# Nanobody mutations at the surface of a bacterial phosphoribosyltransferase domain protein

The starting nanobody covers a surface of helices and adjoining loops on its target, a bacterial phosphoribosyltransferase domain-containing protein. This patch combines aromatic side chains, accessible backbone and charged residues. Every structure and binding outcome described here comes from computation rather than experiment.

Target sequence: MATFWELLFNFFFPLQCINCRRLLTADNKDRVCGDCWSRIIYLNRPIDIRLSLEEIWSVAVYDGVLRKLIHQFKYKEKKYLANPLGKLMVDFVEEYLEEEKFDYIIPIPLEKARQKKRGYNQAELLARILGEAVNKPILTNLVERRKKTKPQFELNKKERFENLSGAFEISESVKEDVATIAGKTVLLLDDLATTGATLDECAKTLKRAGVSEVYALVLAHGI

Starting nanobody: QVQLQESGGGLVQAGGSLRLSCAASGNGFEINDMGWYRQAPGKEREFVASINNPRRAYYADSVKGRFTISRDNAKNTVYLQMNSLKPEDTAVYYCAVKALYLDGDATAETYWGQGTQVTVSS

Co-folded model of the target and the binder:
């Protein structure tokens, strides 16, 4: 229920849809109108990429509305997007994935400099929403990025795979938790995948540490 | 090619209810998103509701709390339950189905029904 002050504030500072700029009612917490939500192109089968993972799933195509929302999700004032985007992942898991397939959810770690600047890891925010909804623990500190990896956007496809070799390691601070994952199945989680190189290298690191099977789920898959 | 069959329109008094149905058929595609749009005389077609696969529903603000969209994936059918109807809901209602084609890059095409008249008398 909106208070008098919320109604007065919205009269002078109306909410607008992030994508189409349509005026929104004050109770729209997502800042995205229904019409724009309806334009997302959802997927219903694993991505056809042959990597070291068992399966890679994407909620939707990286295009249009979803591309804009994922881009906006990188900014602190848009952190609330974790909720509606996380709900897309929850719905997807409940429809297409069996929760019994995995024991743990592991968000792909963000580069430390970027996490410090941004104040959060998008994959971690999504993982917390999903883990709570499907009652699965998340392991946020198990895997870390090593330093000195070139930014991925500066590289072609072959260079991306070569640059990411050895890019991840098991965190020294939680080394004792490696026994927790031995023989287990994990779900890697990220907001965007293109070639899957990041997912693949993280999966290799986890398998070397004793993980039996690695699945992945992303919000969007792009070429 | 997607073929759509709409039903359920008609005349109803204000405060009444109607249920629209739209069945999709055809080969060579997967149904991604199903929904309803409407067009009143002299106005542009506007979004009413949609439901995706995995069944999250979205509504225009003007119908929230009064209309409920649902789908039956076994029948490839979408339903719109319209309660507490108002004269302002009078329009031709069009079923909209987004078909996903996965040959190569994923593409989507939207298919439209022929429309069904809903008239709400005061």
């Amino acid at each position: 229920m909106a208070t008098f002050w919320e109604l007065l504030f919205n009269f002078f500072f109306p909410l607008q849809c992030i994508n189409c700029r349509r005026l929104l009612t004050a109770d729209n917490k997502d800042r995205v109108c229904g019409d724009c939500w309806s334009r997302i192109i959802y997927l219903n089968r694993p991505i056809d990429i042959r990597l070291s993972l068992e399966e890679i799933w994407s909620v939707a195509v990286y295009d249009g509305v979803l591309r804009k929302l994922i881009h906006q999700f990188k900014y602190k004032e848009k952190k609330y997007l974790a909720n509606p985007l996380g709900k897309l992942m929850v719905d997807f898991v409940e429809e297409y994935l069996e929760e019994e397939k995995f024991d743990y959810i592991i968000p792909i770690p963000l580069e430390k400099a970027r996490q410090k600047k941004r104040g959060y890891n998008q994959a971690e925010l999504l993982a917390r929403i999903l883990g709570e909804a499907v009652n699965k623990p998340i392991l946020t500190n198990l895997v870390e990025r090593r330093k000195k990896t070139k930014p991925q956007f500066e590289l072609n496809k072959k260079e991306r795979f070569e640059n990411l070799s050895g890019a991840f390691e098991i965190s020294e601070s939680v080394k004792e938790d490696v026994a927790t994952i031995a023989g287990k199945t994990v779900l890697l989680l990220d907001d965007l995948a293109t070639t899957g190189a990041t997912l693949d290298e993280c999966a290799k690191t986890l398998k070397r540490a004793g993980v039996s099977e690695v699945y992945a789920l992303v919000l969007a898959h792009g070429i | 090619q997607v073929q759509l069959q709409e039903s359920g329109g008609g005349l109803v008094q204000a405060g009444g209810s109607l249920r629209l149905s739209c069945a999709a058929s055809g080969n060579g595609f997967e149904i991604n998103d199903m929904g309803w749009y409407r067009q009143a005389p002299g106005k542009e077609r506007e979004f009413v509701a949609s439901i995706n696969n995995p069944r999250r529903a979205y509504y225009a603000d003007s119908v929230k709390g009064r209309f409920t969209i649902s789908r039956d994936n076994a029948k490839n059918t979408v339903y719109l339950q319209m309660n507490s109807l108002k004269p302002e809901d009078t329009a031709v209602y069009y079923c909209a189905v987004k078909a996903l084609y996965l040959d190569g890059d994923a593409t989507a095409e939207t298919y439209w029904g022929q429309g069904t008249q809903v008239t709400v008398s005061s």

Numbering is sequential along each chain and follows no antibody scheme. Each variant mutates the working design, meaning the best nanobody so far, and is compared with it.

1. Two CDR2 mutations come together: N to R at position 53 and P to N at position 54. N53 hydrogen-bonds to target Y96, and P54 rests against target D91 and E95. In this model, the pair appears to leave the nanobody worse at binding. No reliable bound structure emerges, and the two effects cannot be separated.

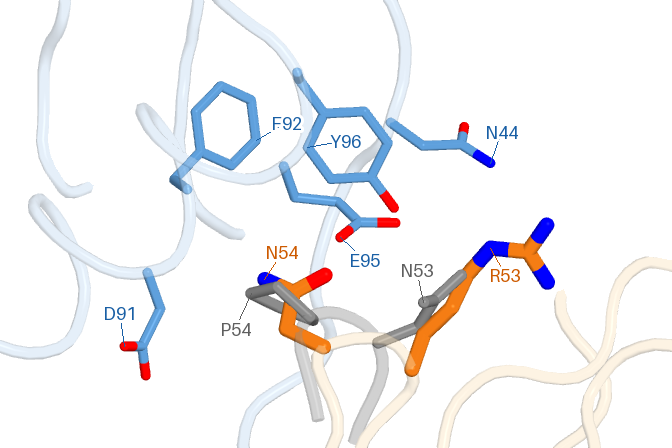
N to R at position 53 and P to N at position 54 (old side chains gray, new orange), with target D91, E95 and Y96 (blue). Only one of the repeated predictions is pictured each time, with dashes for its possible hydrogen bonds; the discussion ignores those that don't recur across predictions.

2. The mutation is N to I at position 32, in CDR1, where N32 touches target Y42 and hydrogen-bonds to its backbone. This form is predicted to perform far worse than the working design. Its placement is uncertain, but isoleucine's inability to make that bond is a plausible cause.

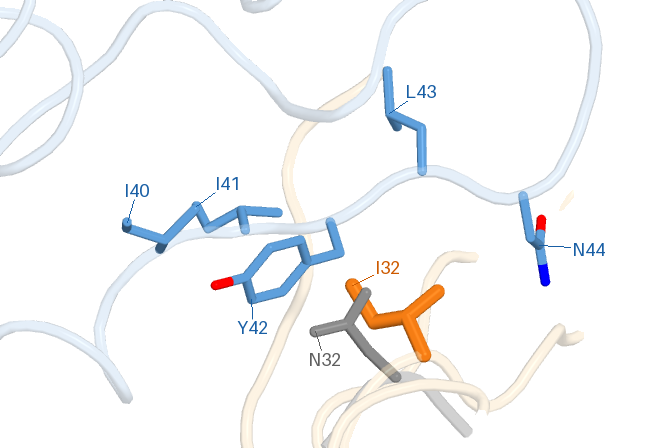
N to I at position 32, with target I40 through N44.

3. Y to V at position 58 replaces a CDR2 tyrosine that lies against target G34 and W37 and hydrogen-bonds to target Y42. For predicted binding, the mutation is detrimental. The complex cannot be modelled with confidence, though valine presumably misses both the ring's reach and its hydroxyl.

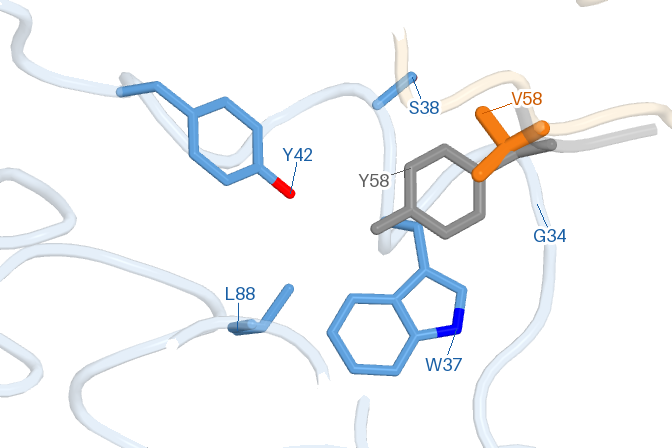
Y to V at position 58, with target G34, W37 and Y42.

4. N to Y at position 52 alters a CDR2 residue that touches and hydrogen-bonds to target Y42. In this model, it appears to improve binding, and the variant becomes the working design. Y52 lies against target Y42, and binder R55 gains a salt bridge to target E94, although binder N32, P54 and L102 lose some packing. Contact between the two aromatic rings may explain the gain.

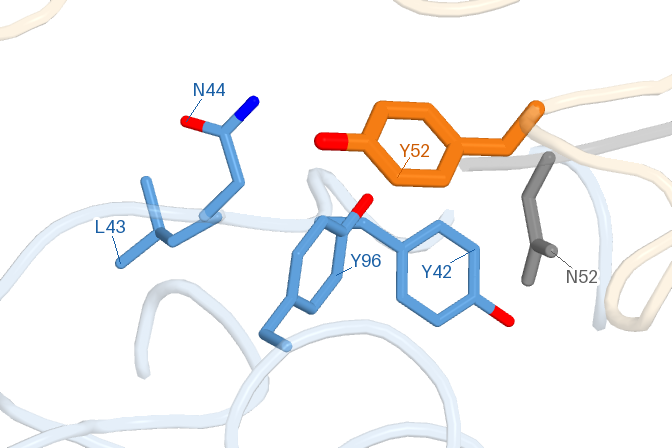
N to Y at position 52, with target Y42 and Y96.

5. E to R at position 30 reverses the charge of a CDR1 residue salt-bridged to target R45. This form is expected to perform worse than the working design. R30 hydrogen-bonds to target N44 but sits near target R45, so repulsion probably replaces attraction.

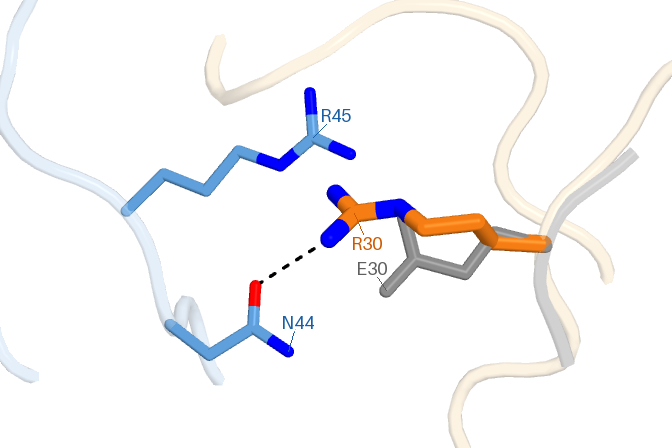
E to R at position 30, with target N44 and R45.

6. N to H at position 53 replaces the asparagine bonded to target Y96. For modelled binding, the mutation is detrimental. H53 instead touches target D91 and E95 and hydrogen-bonds to the latter, which may not compensate for losing the tyrosine contact.

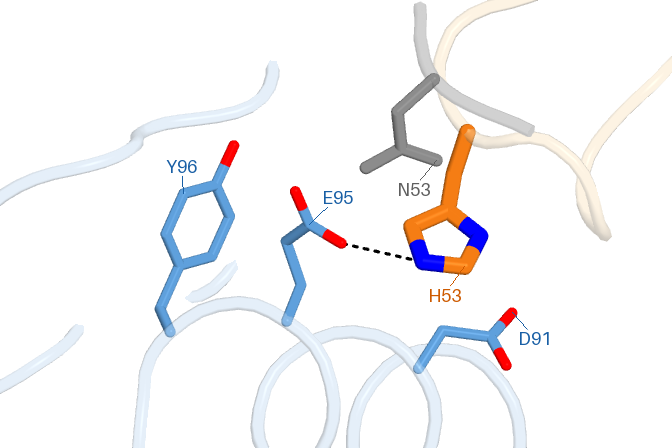
N to H at position 53, with target D91, E95 and Y96.

7. This variant combines R to L at position 56 (CDR2) with K to R at position 98 (CDR3). R56 contacts target Y42 and the L88 backbone, while K98 hydrogen-bonds to the target backbone at S38 and I40. Binding appears better in the model, and both mutations are kept. L56 nestles against target Y42, L88 and D91, and R98 extends the backbone bonding to target R39. Nonpolar packing, arginine's broader hydrogen-bonding group or both may be responsible.

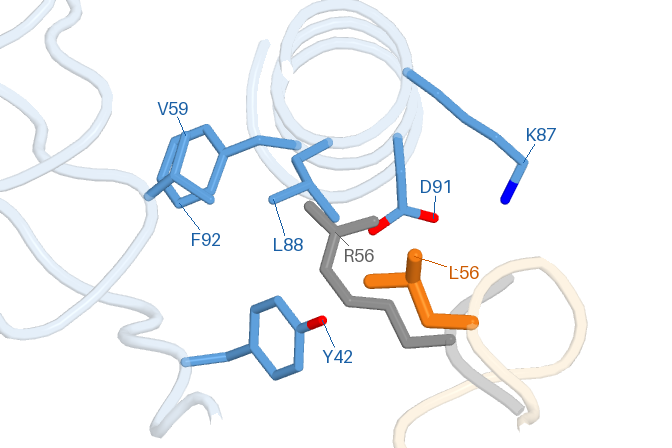
R to L at position 56, with target Y42, L88 and D91.

8. E to Q at position 30 accompanies R to I at position 98. E30 engages target N44 and R45, and R98 bonds to the target backbone from S38 to I40. The resulting form is predicted to perform far worse than the working design. No dependable complex is obtained. Both mutations remove a charge, and isoleucine's side chain cannot hydrogen-bond, so either could contribute.

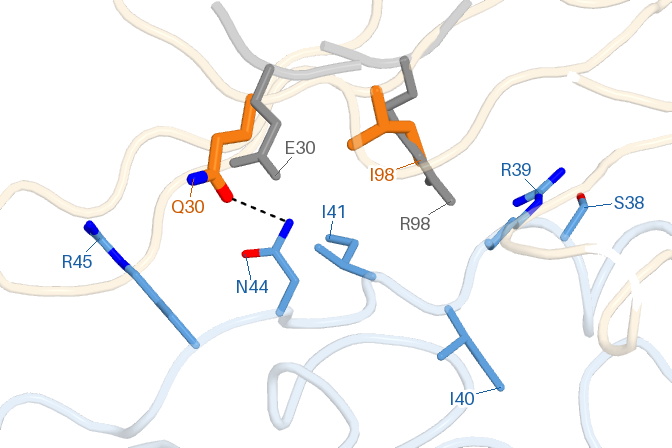
E to Q at position 30 and R to I at position 98, with target S38 through I41, N44 and R45.

9. G to S at position 104 changes a CDR3 residue with no persistent target contact. The computed effect on binding is detrimental. Serine also makes no lasting contact, and binder E30 loses its bond to target N44. Local contacts do not explain the result, though the loop may need glycine's flexibility.

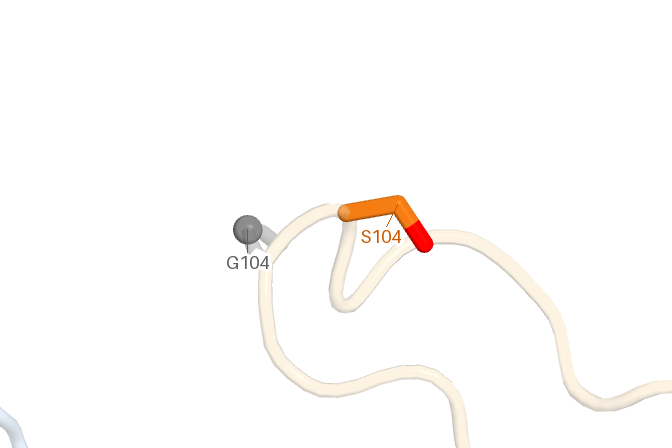
G to S at position 104, with the old binder overlaid on the new pose and no target residue near enough to draw.

10. R to Y at position 55 replaces a CDR2 arginine that touches target D91 and forms salt bridges with target E94 and E95. In this model, it leaves the nanobody far worse at binding. Y55 only grazes target K87 and D91, suggesting that this acidic stretch favors a positive charge.

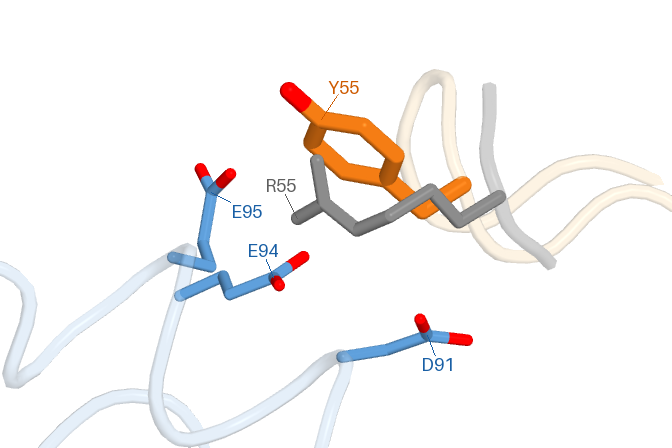
R to Y at position 55, with target D91, E94 and E95.

11. D to L at position 33 changes a CDR1 residue that just brushes target S38 and I40. Predicted performance is on a par with the working design, which retains D33. L33 settles against target S38 and Y42, but binder R98 loses its bond to the target R39 backbone, so the changes may cancel.

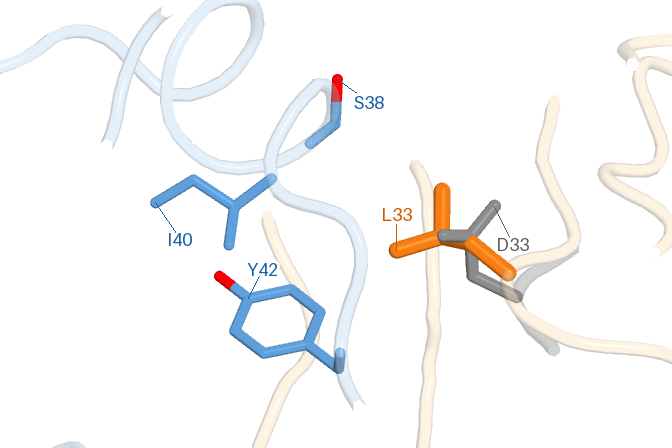
D to L at position 33, with target S38, I40 and Y42.

12. L to S at position 56 replaces the leucine lying against target Y42, L88 and D91. For predicted binding, this is strongly detrimental. S56 holds no stable contact, probably because it is too short and polar to fill the space.

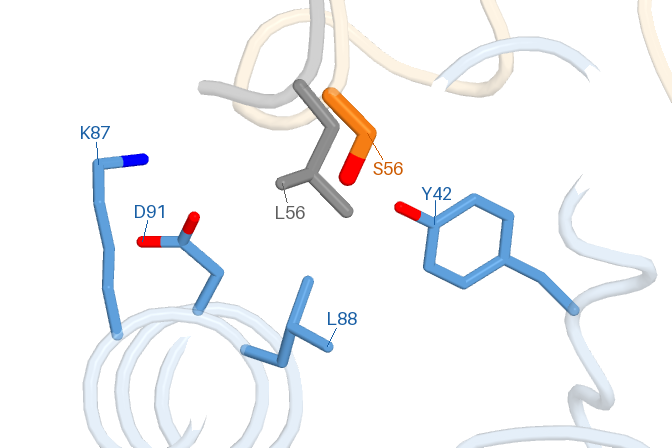
L to S at position 56, with target Y42, L88 and D91.

13. Y to H at position 52 is paired with Y to K at position 58. Y52 contacts target Y42 and Y96, while Y58 contacts target G34, W37 and Y42. In this model, the pair appears to leave binding far worse. H52 preserves its predecessor's contacts, whereas K58 keeps only target W37. This points toward position 58, although the variant isolates neither mutation.

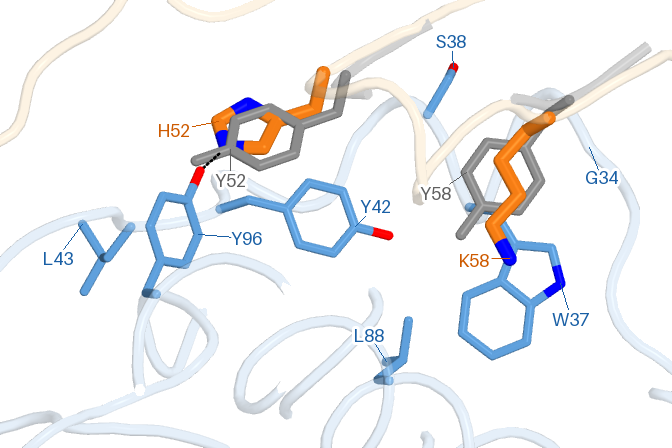
Y to H at position 52 and Y to K at position 58, with target G34, W37, Y42 and Y96.

14. Y to M at position 52 replaces the tyrosine that rests on target Y42 and hydrogen-bonds to target Y96. This form is expected to perform worse than the working design. M52 touches target Y42 and N44, but a flexible chain without a hydroxyl seems a poor substitute for the ring.

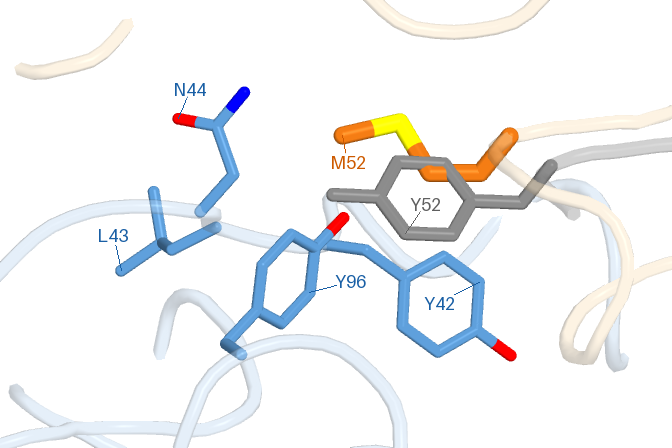
Y to M at position 52, with target Y42, N44 and Y96.

15. N to R at position 53 now comes alone, at a stage where N53 hydrogen-bonds to target D91. For computed binding, it is beneficial and is carried forward. R53 forms a salt bridge with target D91, lies along target E95 and Y96, and hydrogen-bonds to the latter. Its charge and length probably suit this acidic site. The loss in variant 1 may therefore reflect the mutation at position 54 or the earlier sequence background.

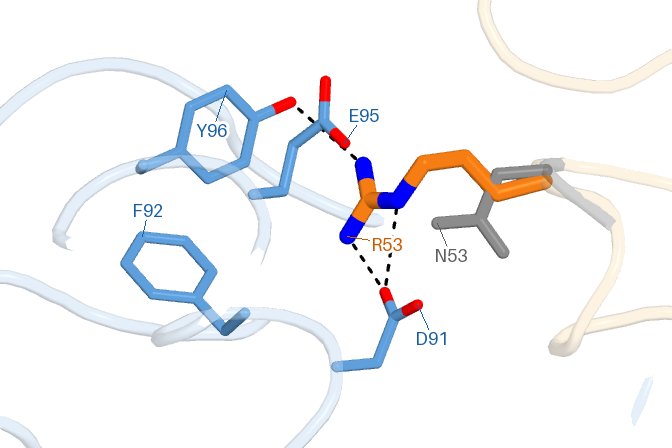
N to R at position 53, with target D91, E95 and Y96.

16. P to V at position 54 changes a proline that now has no consistent target contact. In this model, binding appears far worse. Valine has no such contact either, so direct interactions offer no explanation. Proline may shape CDR2 to position binder R53 and R55, which would also fit variant 1.

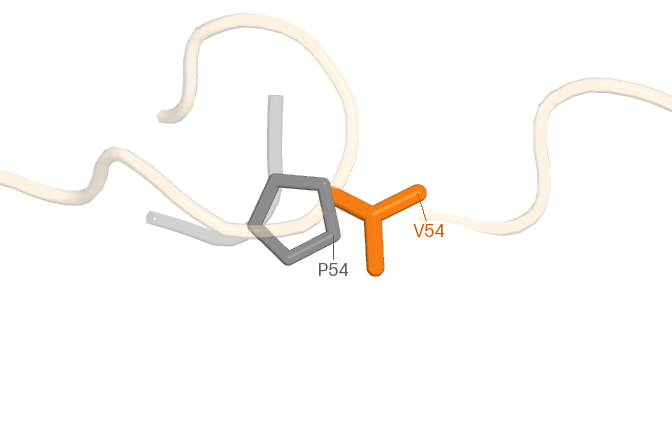
P to V at position 54, with no target residue near enough to draw.

17. A to Y at position 106 changes a CDR3 alanine without lasting target contact. This form is predicted to perform better than the working design and replaces it. Y106 reaches target L43, V61 and H221 and hydrogen-bonds to that histidine. The enlarged interface probably outweighs a lost contact between binder L56 and target D91.

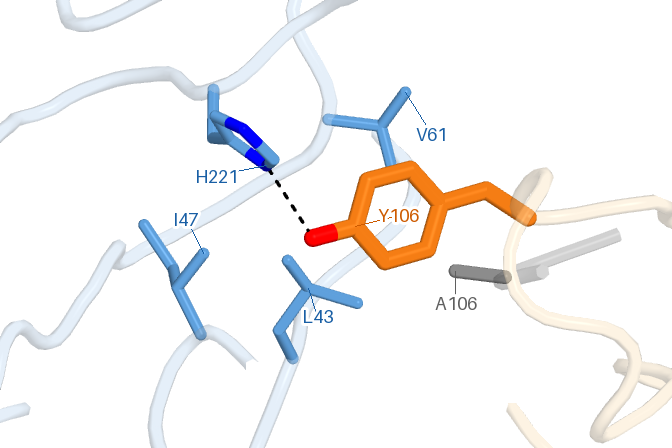
A to Y at position 106, with target L43, V61 and H221.

The best design overall is variant 17, which differs from the start by Y52, R53, L56, R98 and Y106. Its predicted binding is far better than that of the starting nanobody, and its interface is modelled with confidence.

Final nanobody: QVQLQESGGGLVQAGGSLRLSCAASGNGFEINDMGWYRQAPGKEREFVASIYRPRLAYYADSVKGRFTISRDNAKNTVYLQMNSLKPEDTAVYYCAVRALYLDGDYTAETYWGQGTQVTVSS

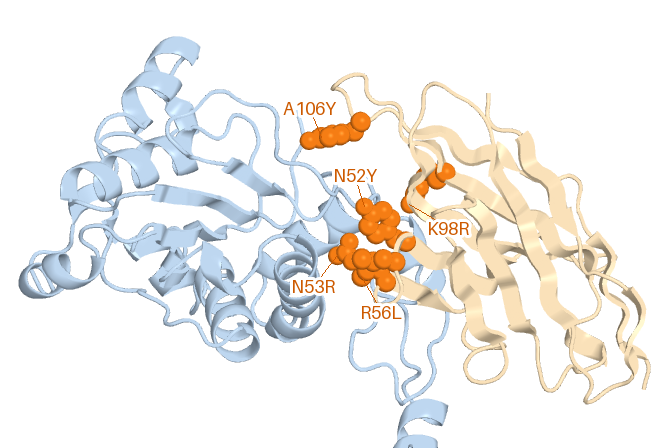
The final complex, with the target pale blue, the binder pale orange and side chains that differ from the start as orange spheres.

The predictions favor a binder that surrounds target Y42 with tyrosines at positions 52 and 58 and leucine at 56, while asparagine at 32 bonds to its backbone. They also favor complementary charges: arginines at 53 and 55 facing the target's acidic D91, E94 and E95, and glutamate at 30 facing target R45. Tyrosine at 106 adds contact around target L43, V61 and H221. Arginine at 98 appears to suit the target backbone from S38 to I40, although its contribution is never isolated.

The predictions disfavor a positive charge beside target R45, loss of charge at binder position 55, small side chains at 56 or 58, and a nonpolar replacement at 32. They also favor leaving binder P54 and G104 in place, even though neither steadily touches the target in the final complex.